# Changing a minibinder at the surface of FabZ

The surface this binder covers on FabZ, a 3-hydroxyacyl-[acyl-carrier-protein] dehydratase from Planctomycetota, combines phenylalanine-rich loops, short stretches of helix and an exposed strand. An 86-residue minibinder lies across it, mainly using its second and third helices. All structures and effects on binding described here come from computational prediction, with nothing measured.

Target sequence: MRYRQLDKITELVPGSKLVATRTLRADEDYLLDHFPRFPVMPGVMMLEALHQAAIWMIRTGDRFESPLIVLHEAKSVKFGDFLTPGETLQITAELIKTDGSLITVKATAAKGDRTTVSARLVMKKQSTGDDARLGTDAYIRERIKKQFTELFGDQFSLDEASTTA

Starting binder: GPNSPEGKKLIKQADKLISFIKKAVRKAGKAYLYFRLELPSLEFLLKKTLSMFKNGKIARETFKDIIDYAVRFIENNRKRYKKVLQ

Here is the predicted structure of the unmutated complex.
């Protein structure tokens, strides 16, 4: 993951709620150009944090079975503050509703009492559509599980992250 | 400062960019997810830093860097969203 936006998962109710933290380091490469003498996390990186939190919340809910989870629609995107180096976001993703393969997630990032960004994200579960090539979806599922373990395995095992809420 | 000729030009440019972004976001359908995610971020950046510049909280050079970034961002995406941006 080129820009990992979730440092640790601190709360996980599979498919229902995920809380994570993200601390902005001063040495992150994009801060060189964003901006000299005013280093702040780009809003798009905050949105990517919300996006990753929603994806992992959904993945745990279906036991990592969907090889693809894509952003279908973004609603009510609101920004409230900047994040500067040394500050930590608490990122929360919560299930709002399920409609077939469409999952609506309320996602927020905050530093203390101050919300920096919030959105309602409509995510869509998909297969690659390549069941005739039996390895494609299965390969992706195994890669996703490996990724979860590499990123968050010291907070939650795959068994804990696969338990139905 | 914000009252210098250079500062007033930057304020005017920021106001034009904010107005343009608001219009683009309002007109974009859900098929333009990039506009609905990226442009609101840029609008917030411009609005917040414009206020900070007017109140003397950031230097003119910093505010110019932010405006130049916003212009590059919009220009880099212009071909992608030309129909919506017109």
């Amino acid at each position: 993951m080129r820009y990992r936006q979730l440092d640790k998962i601190t709360e996980l109710v599979p498919g229902s709620k995920l809380v994570a933290t993200r601390t902005l380091r001063a040495d992150e490469d994009y801060l060189l150009d964003h901006f000299p003498r005013f280093p702040v996390m780009p809003g798009v990186m905050m949105l990517e944090a919300l996006h990753q939190a929603a994806i992992w919340m959904i993945r745990t809910g279906d036991r990592f079975e969907s090889p693809l989870i894509v952003l279908h629609e973004a609603k009510s995107v609101k920004f409230g503050d900047f994040l500067t180096p040394g500050e930590t976001l608490q990122i929360t993703a919560e299930l709002i509703k399920t409609d077939g393969s469409l999952i609506t997630v309320k996602a927020t990032a905050a530093k203390g009492d101050r919300t920096t960004v919030s959105a309602r994200l409509v995510m869509k579960k998909q297969s690659t559509g390549d069941d005739a090539r039996l390895g494609t979806d299965a390969y992706i599922r195994e890669r996703i599980k490996k990724q979860f373990t590499e990123l968050f395995g010291d907070q939650f095992s795959l068994d804990e992250a696969s338990t139905t809420a | 400062g914000p009252n210098s000729p250079e500062g007033k030009k930057l304020i005017k440019q920021a106001d034009k960019l904010i107005s343009f972004i608001k219009k683009a976001v309002r007109k974009a359908g859900k098929a333009y997810l990039y506009f609905r995610l990226e442009l609101p971020s840029l609008e917030f950046l411009l609005k917040k830093t414009l206020s900070m510049f007017k109140n003397g909280k950031i230097a003119r050079e910093t505010f110019k860097d932010i405006i130049d970034y916003a212009v590059r961002f919009i220009e880099n995406n212009r071909k992608r969203y030309k129909k919506v941006l017109q």

Each variant is built on the current lead, the best design up to that point, and compared with it. Changes always refer to binder residues.

## K30→S/S41→L

The binder's loop residue K30 touches target E73. Its S41, in helix 2, hydrogen-bonds to the backbone of target G43 and lies against target F79.

This pair is modeled as severely impairing binding. S30 loses touch with the target, while L41 adds contact with target V44 but cannot make the hydrogen bond. Either loss could matter, and the starting design remains the lead.

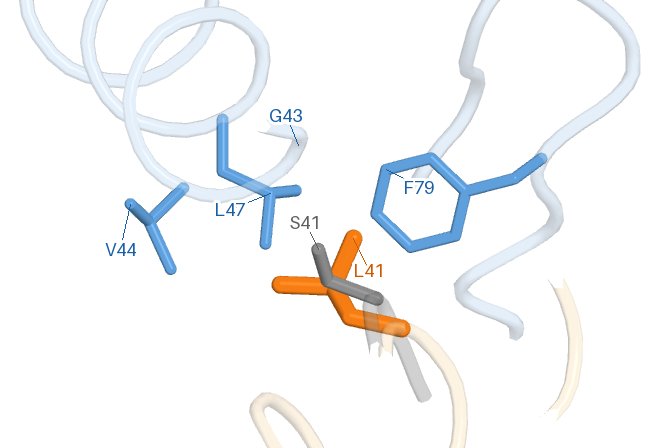
S41→L beside target G43, V44, L47 and F79, with the old side chain gray, the new one orange and target residues blue. Each close-up shows one of several predicted models, with close polar atoms joined by dashes; the text goes by what most predictions agree on, which may be fewer bonds.

## L33→F/F44→L

Both positions lie in helix 2. Binder L33 rests on target L71 and E73, and binder F44 spreads across the target loop from F79 to F82.

Predicted affinity falls. F33 finds no stable partner, and L44 no longer reaches target F82. A poorer fit at either site could be responsible, and neither change is kept.

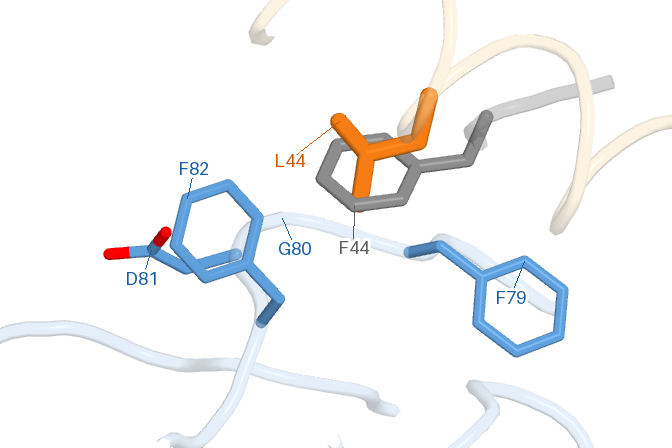
F44→L with target F79, G80, D81 and F82.

## L45→F

Binder L45, in helix 2, sits against target F35 and F82.

With this change, the modeled complex weakens greatly. F45 additionally reaches target F38 and V40, but binder T49 and I58 lose their hold on that same F38. The ring probably crowds a cluster that leucine already fills well, so leucine stays.

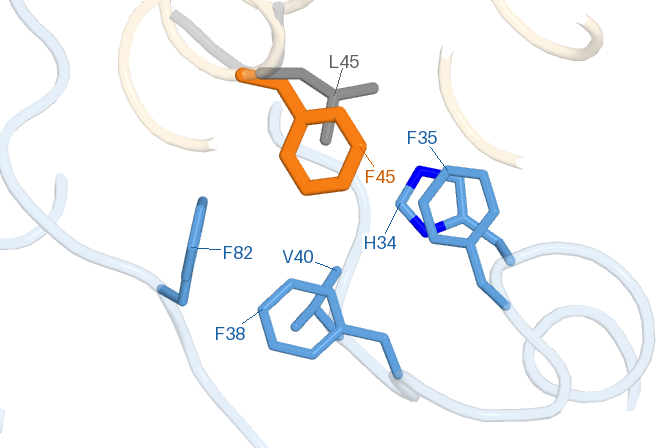
L45→F among target H34, F35, F38, V40 and F82.

## K48→L

Further along helix 2, binder K48 lies against target F82.

The variant is predicted to underperform the current lead. Leucine still touches F82, while binder L33 loses contact with target E73. Lysine may suit this spot because it offers both a hydrocarbon stem for the ring and a positive tip near target D81. It is retained.

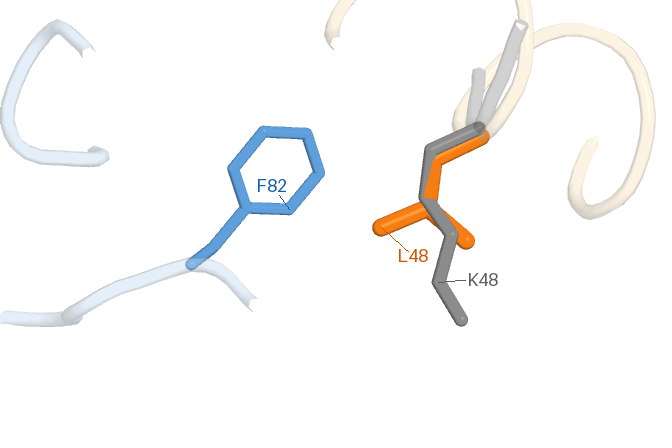
K48→L next to target F82.

## E38→R

Binder E38, in helix 2, contacts target V44.

Swapped into the current lead, arginine does not appreciably alter predicted binding. It touches V44 too, suggesting that the contact depends on the side chain's stem more than its charge. The lead keeps glutamate.

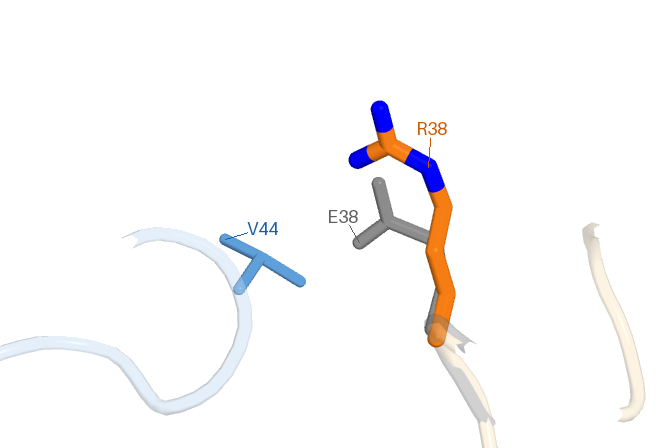
E38→R next to target V44.

## S41→E

Here binder S41, with its hydrogen bond to target G43 and its contact with target F79, changes alone.

Glutamate produces a loss in predicted binding. It hydrogen-bonds to the backbone of both target G43 and V44, yet binder L33 and L37 let go of L71, E73 and A74 on the target's strand. Fitting a larger, charged group here seems to cost packing elsewhere, and serine stays.

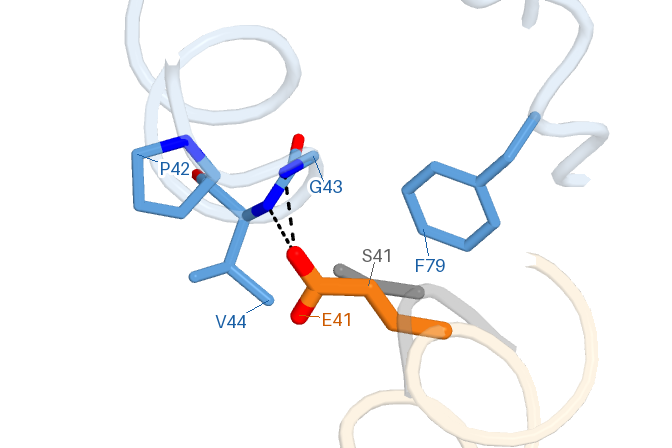
S41→E with target P42, G43, V44 and F79.

## Y69→K

In helix 3, binder Y69 leans on target H34 and F35.

Lysine at this position appears to impair binding in the model. It keeps F35 but loses H34, probably because a flexible chain covers less than a flat ring. A salt bridge appears between binder D65 and target R37, but the variant is still set aside.

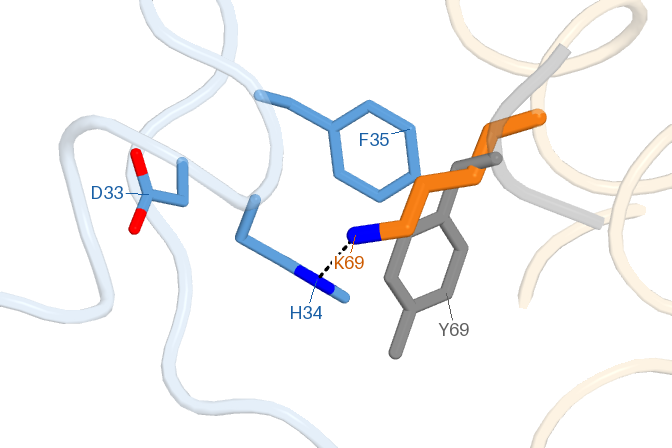
Y69→K near target D33, H34 and F35.

## I66→F

Binder I66, also in helix 3, meets target F35 and F38.

Computed affinity is badly compromised. F66 touches both rings, but binder T49, I58 and T62 all lose target F38, even as salt bridges form elsewhere. As at binder position 45, extra bulk seems to push neighbors away, so isoleucine remains.

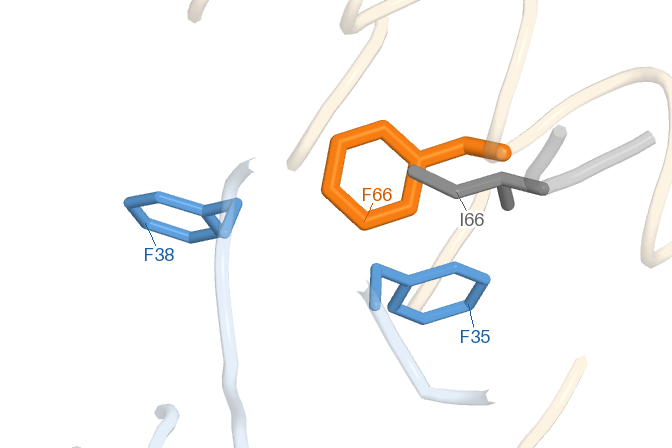
I66→F against target F35 and F38.

## S41→D/T62→V

Binder S41 bonds to the backbone of target G43, while binder T62, in helix 3, touches target F38.

Owing to these changes, the complex is predicted to weaken sharply, and both are dropped. V62 retains F38. D41 bonds to the backbone of target G43 and V44, and binder L33 and L37 lose the same strand contacts as with glutamate. That resemblance casts suspicion on aspartate, although the pair does not isolate it.

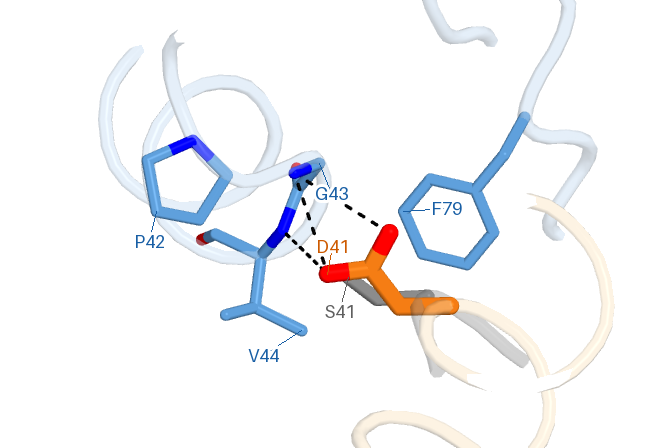
S41→D with target P42, G43, V44 and F79.

## K30→Y/E38→W

Aromatic residues replace binder K30, which touches target E73, and binder E38, which touches target V44.

In the prediction, this binder falls short of the current lead and is not kept. W38 maintains the V44 contact, whereas Y30 has no lasting partner. Removing a positive charge near E73 may hurt, but so may tryptophan's bulk.

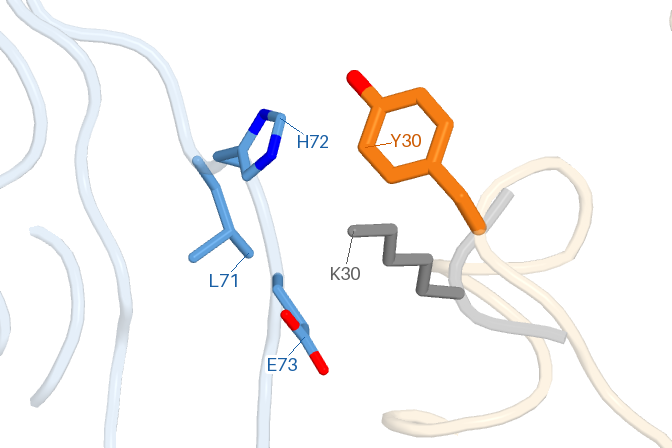
K30→Y near target L71, H72 and E73.

## A31→K

Binder A31 sits in the loop before helix 2 and makes no sustained contact with the target.

Placed in the current lead, lysine boosts predicted binding. K31 makes no sustained contact either, so the contacts do not explain the gain. An effect on the loop's shape or on longer-range electrostatics is possible. This variant becomes the current lead.

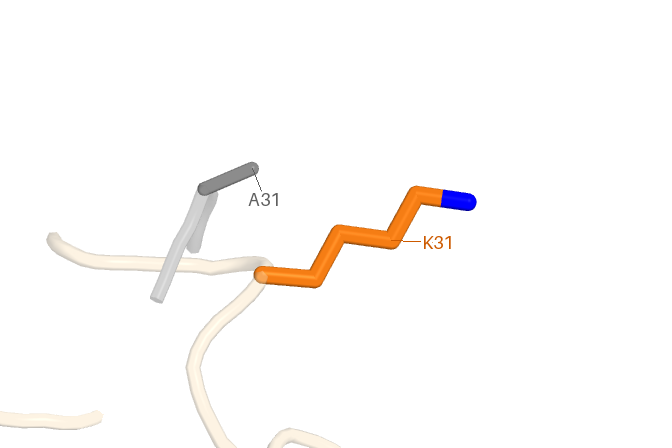
A31→K, with no target residue close enough to be drawn.

## F44→V/T49→N

Binder F44 covers target F79 through F82, and binder T49, in helix 2, touches target F38 and F82.

Together these changes produce a large loss in modeled binding. V44 on the binder keeps only target F79 and F82, N49 disengages, and the binder settles into a different position. Thinning the hydrophobic contact at both sites plausibly loosens its seating. The lead is unchanged.

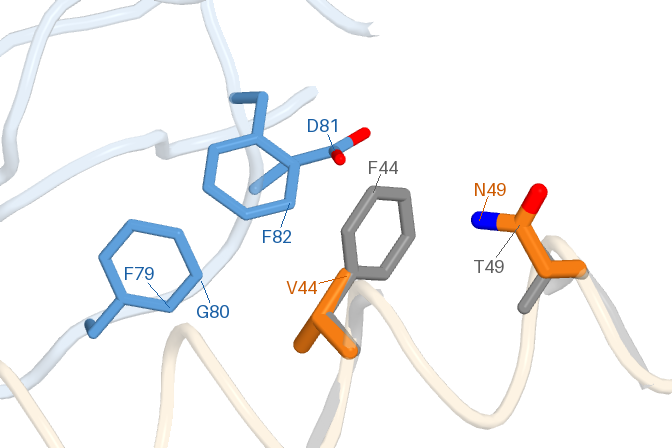
F44→V/T49→N with target F79, G80, D81 and F82, the old binder overlaid on the new pose.

## K48→R/E61→P

Binder K48 rests on target F82, and binder E61, in helix 3, only grazes target R37.

The model suggests that this pair leaves binding essentially unaffected. R48 keeps F82 and adds a salt bridge to target D81 and a hydrogen bond to the backbone of target G80. P61 makes no persistent contact. The new bonds may add little, or proline may offset them by straining the helix. Neither change is adopted.

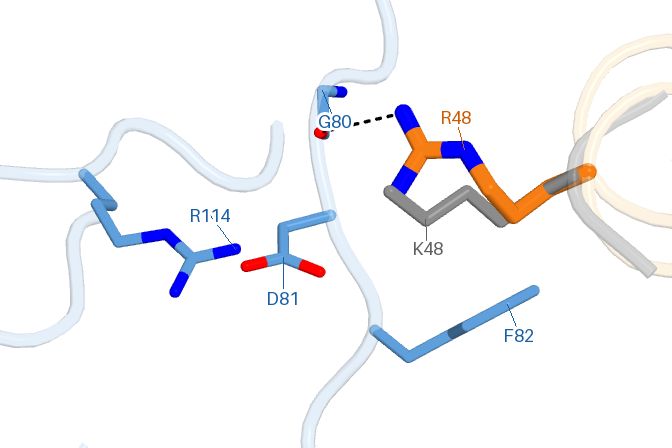
K48→R with target G80, D81, F82 and R114.

## P40→I/T62→I

Binder P40, in helix 2, just brushes target F79, and binder T62 contacts target F38.

Predicted affinity improves greatly. I40 nestles against target V77 and F79, and I62 reaches target R37 as well as F38. Binder R36 also gains a hydrogen bond to the backbone of target A74, and binder M52 picks up target F82.

Both isoleucines seem to fill underused space, and removing proline may steady helix 2. Their separate contributions are unknown, and both join K31 in the current lead.

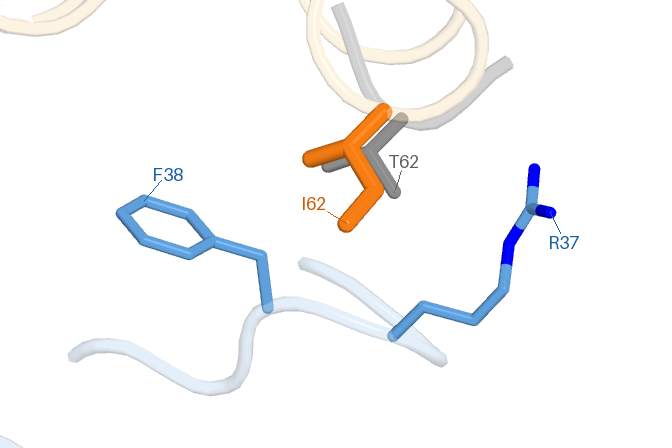
T62→I against target R37 and F38.

## S41→K/Y69→F

In this lead, binder S41 hydrogen-bonds to the backbone of both target G43 and V44. Binder Y69 still lies on target H34 and F35.

With these changes the computed complex becomes much weaker, so the lead stands. F69 preserves the ring contacts, while K41 loses the hydrogen bonds. Lysine is the likelier culprit, since its positive tip cannot accept bonds from backbone NH groups, though the missing tyrosine hydroxyl could contribute.

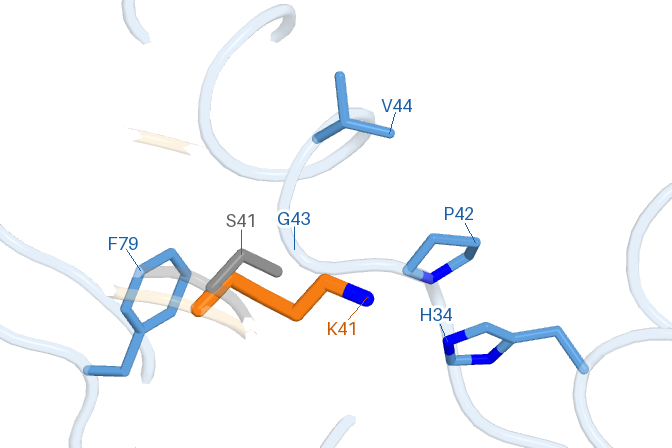
S41→K with target H34, P42, G43, V44 and F79.

## L33→E/F44→E

Glutamates replace binder L33, on target L71 and E73, and binder F44, on the target's F79 to F82 loop.

This binder is expected to trail the current lead and is discarded. E33 bonds to the backbone of target A74 but loses L71, E44 keeps only target F79, and binder I40 loses its contacts. Both changes trade hydrophobic surface for negative charge near acidic target residues, E73 and D81, which probably works against them.

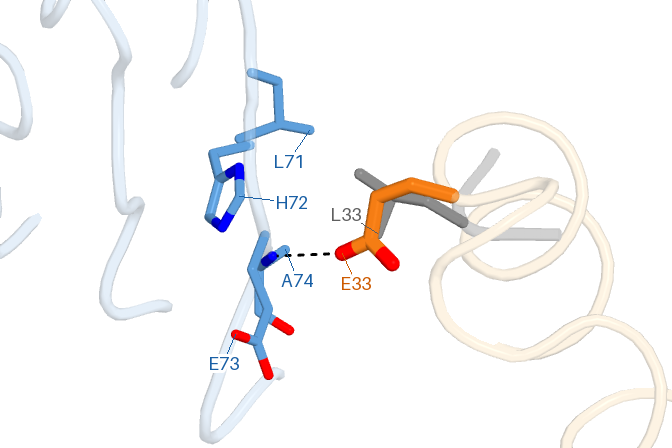
L33→E beside target L71, H72, E73 and A74.

## T49→V

Binder T49 touches target F38 and F82.

Exchanging it for the similarly shaped valine leaves predicted binding about the same. V49 holds F82 but loses F38, while binder K48 forms a salt bridge with target D81. Threonine's hydroxyl seems dispensable, but with no gain the lead keeps it.

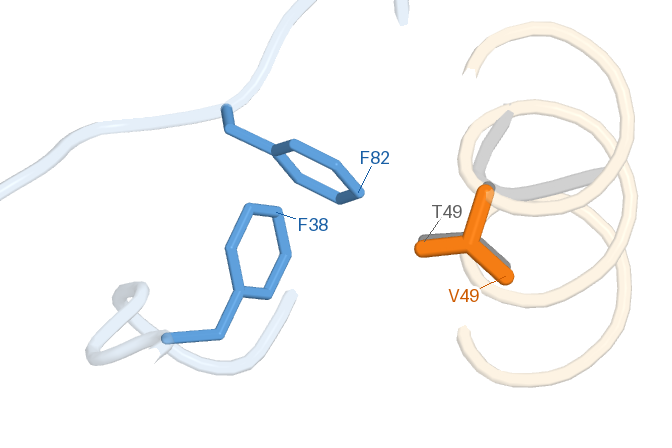
T49→V with target F38 and F82.

## The resulting design

The best design overall carries A31→K/P40→I/T62→I. It is predicted to bind far better than the starting design, and its interface is modeled with confidence.

Final binder: GPNSPEGKKLIKQADKLISFIKKAVRKAGKKYLYFRLELISLEFLLKKTLSMFKNGKIAREIFKDIIDYAVRFIENNRKRYKKVLQ

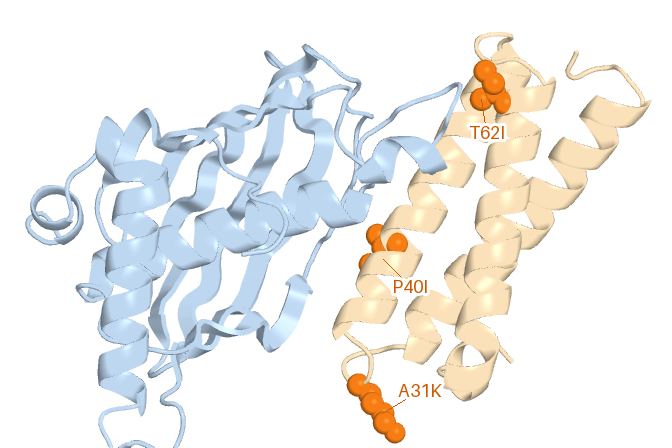
The whole final complex, with the target pale blue, the binder pale orange and side chains that differ from the start as orange spheres.

## What this target wants from a binder

The predictions favor closely fitted hydrophobic side chains around the target's phenylalanines. Binder L45, T49, M52, I58, I62 and I66 surround target F35, F38 and F82. Positions 45 and 66 do much better with leucine and isoleucine than with phenylalanine, while 49 accepts threonine or valine. The largest predicted gain comes from placing isoleucine at both 40 and 62, where the original residues have limited reach.

Rings are favored at binder 44, spanning target F79 to F82, and binder 69, covering target H34 and F35. Binder L33 and L37 supply aliphatic contact with the target's strand. The evidence for positions 33 and 44 comes only from paired changes.

At binder 41, the models favor small, neutral serine against the backbone of target G43 and V44, as every variant replacing it fares worse. Binder 48 seems to suit a long, positive side chain, 38 tolerates either charge, and lysine at 31 helps for reasons the contacts leave open.

The predictions argue against crowding the phenylalanine cluster, stripping away hydrophobic cover, and accepting new polar bonds at the expense of existing packing. Salt bridges are a poor guide on their own: the one from binder D65 to target R37 appears in the final design, but also in many variants predicted to bind worse than their lead.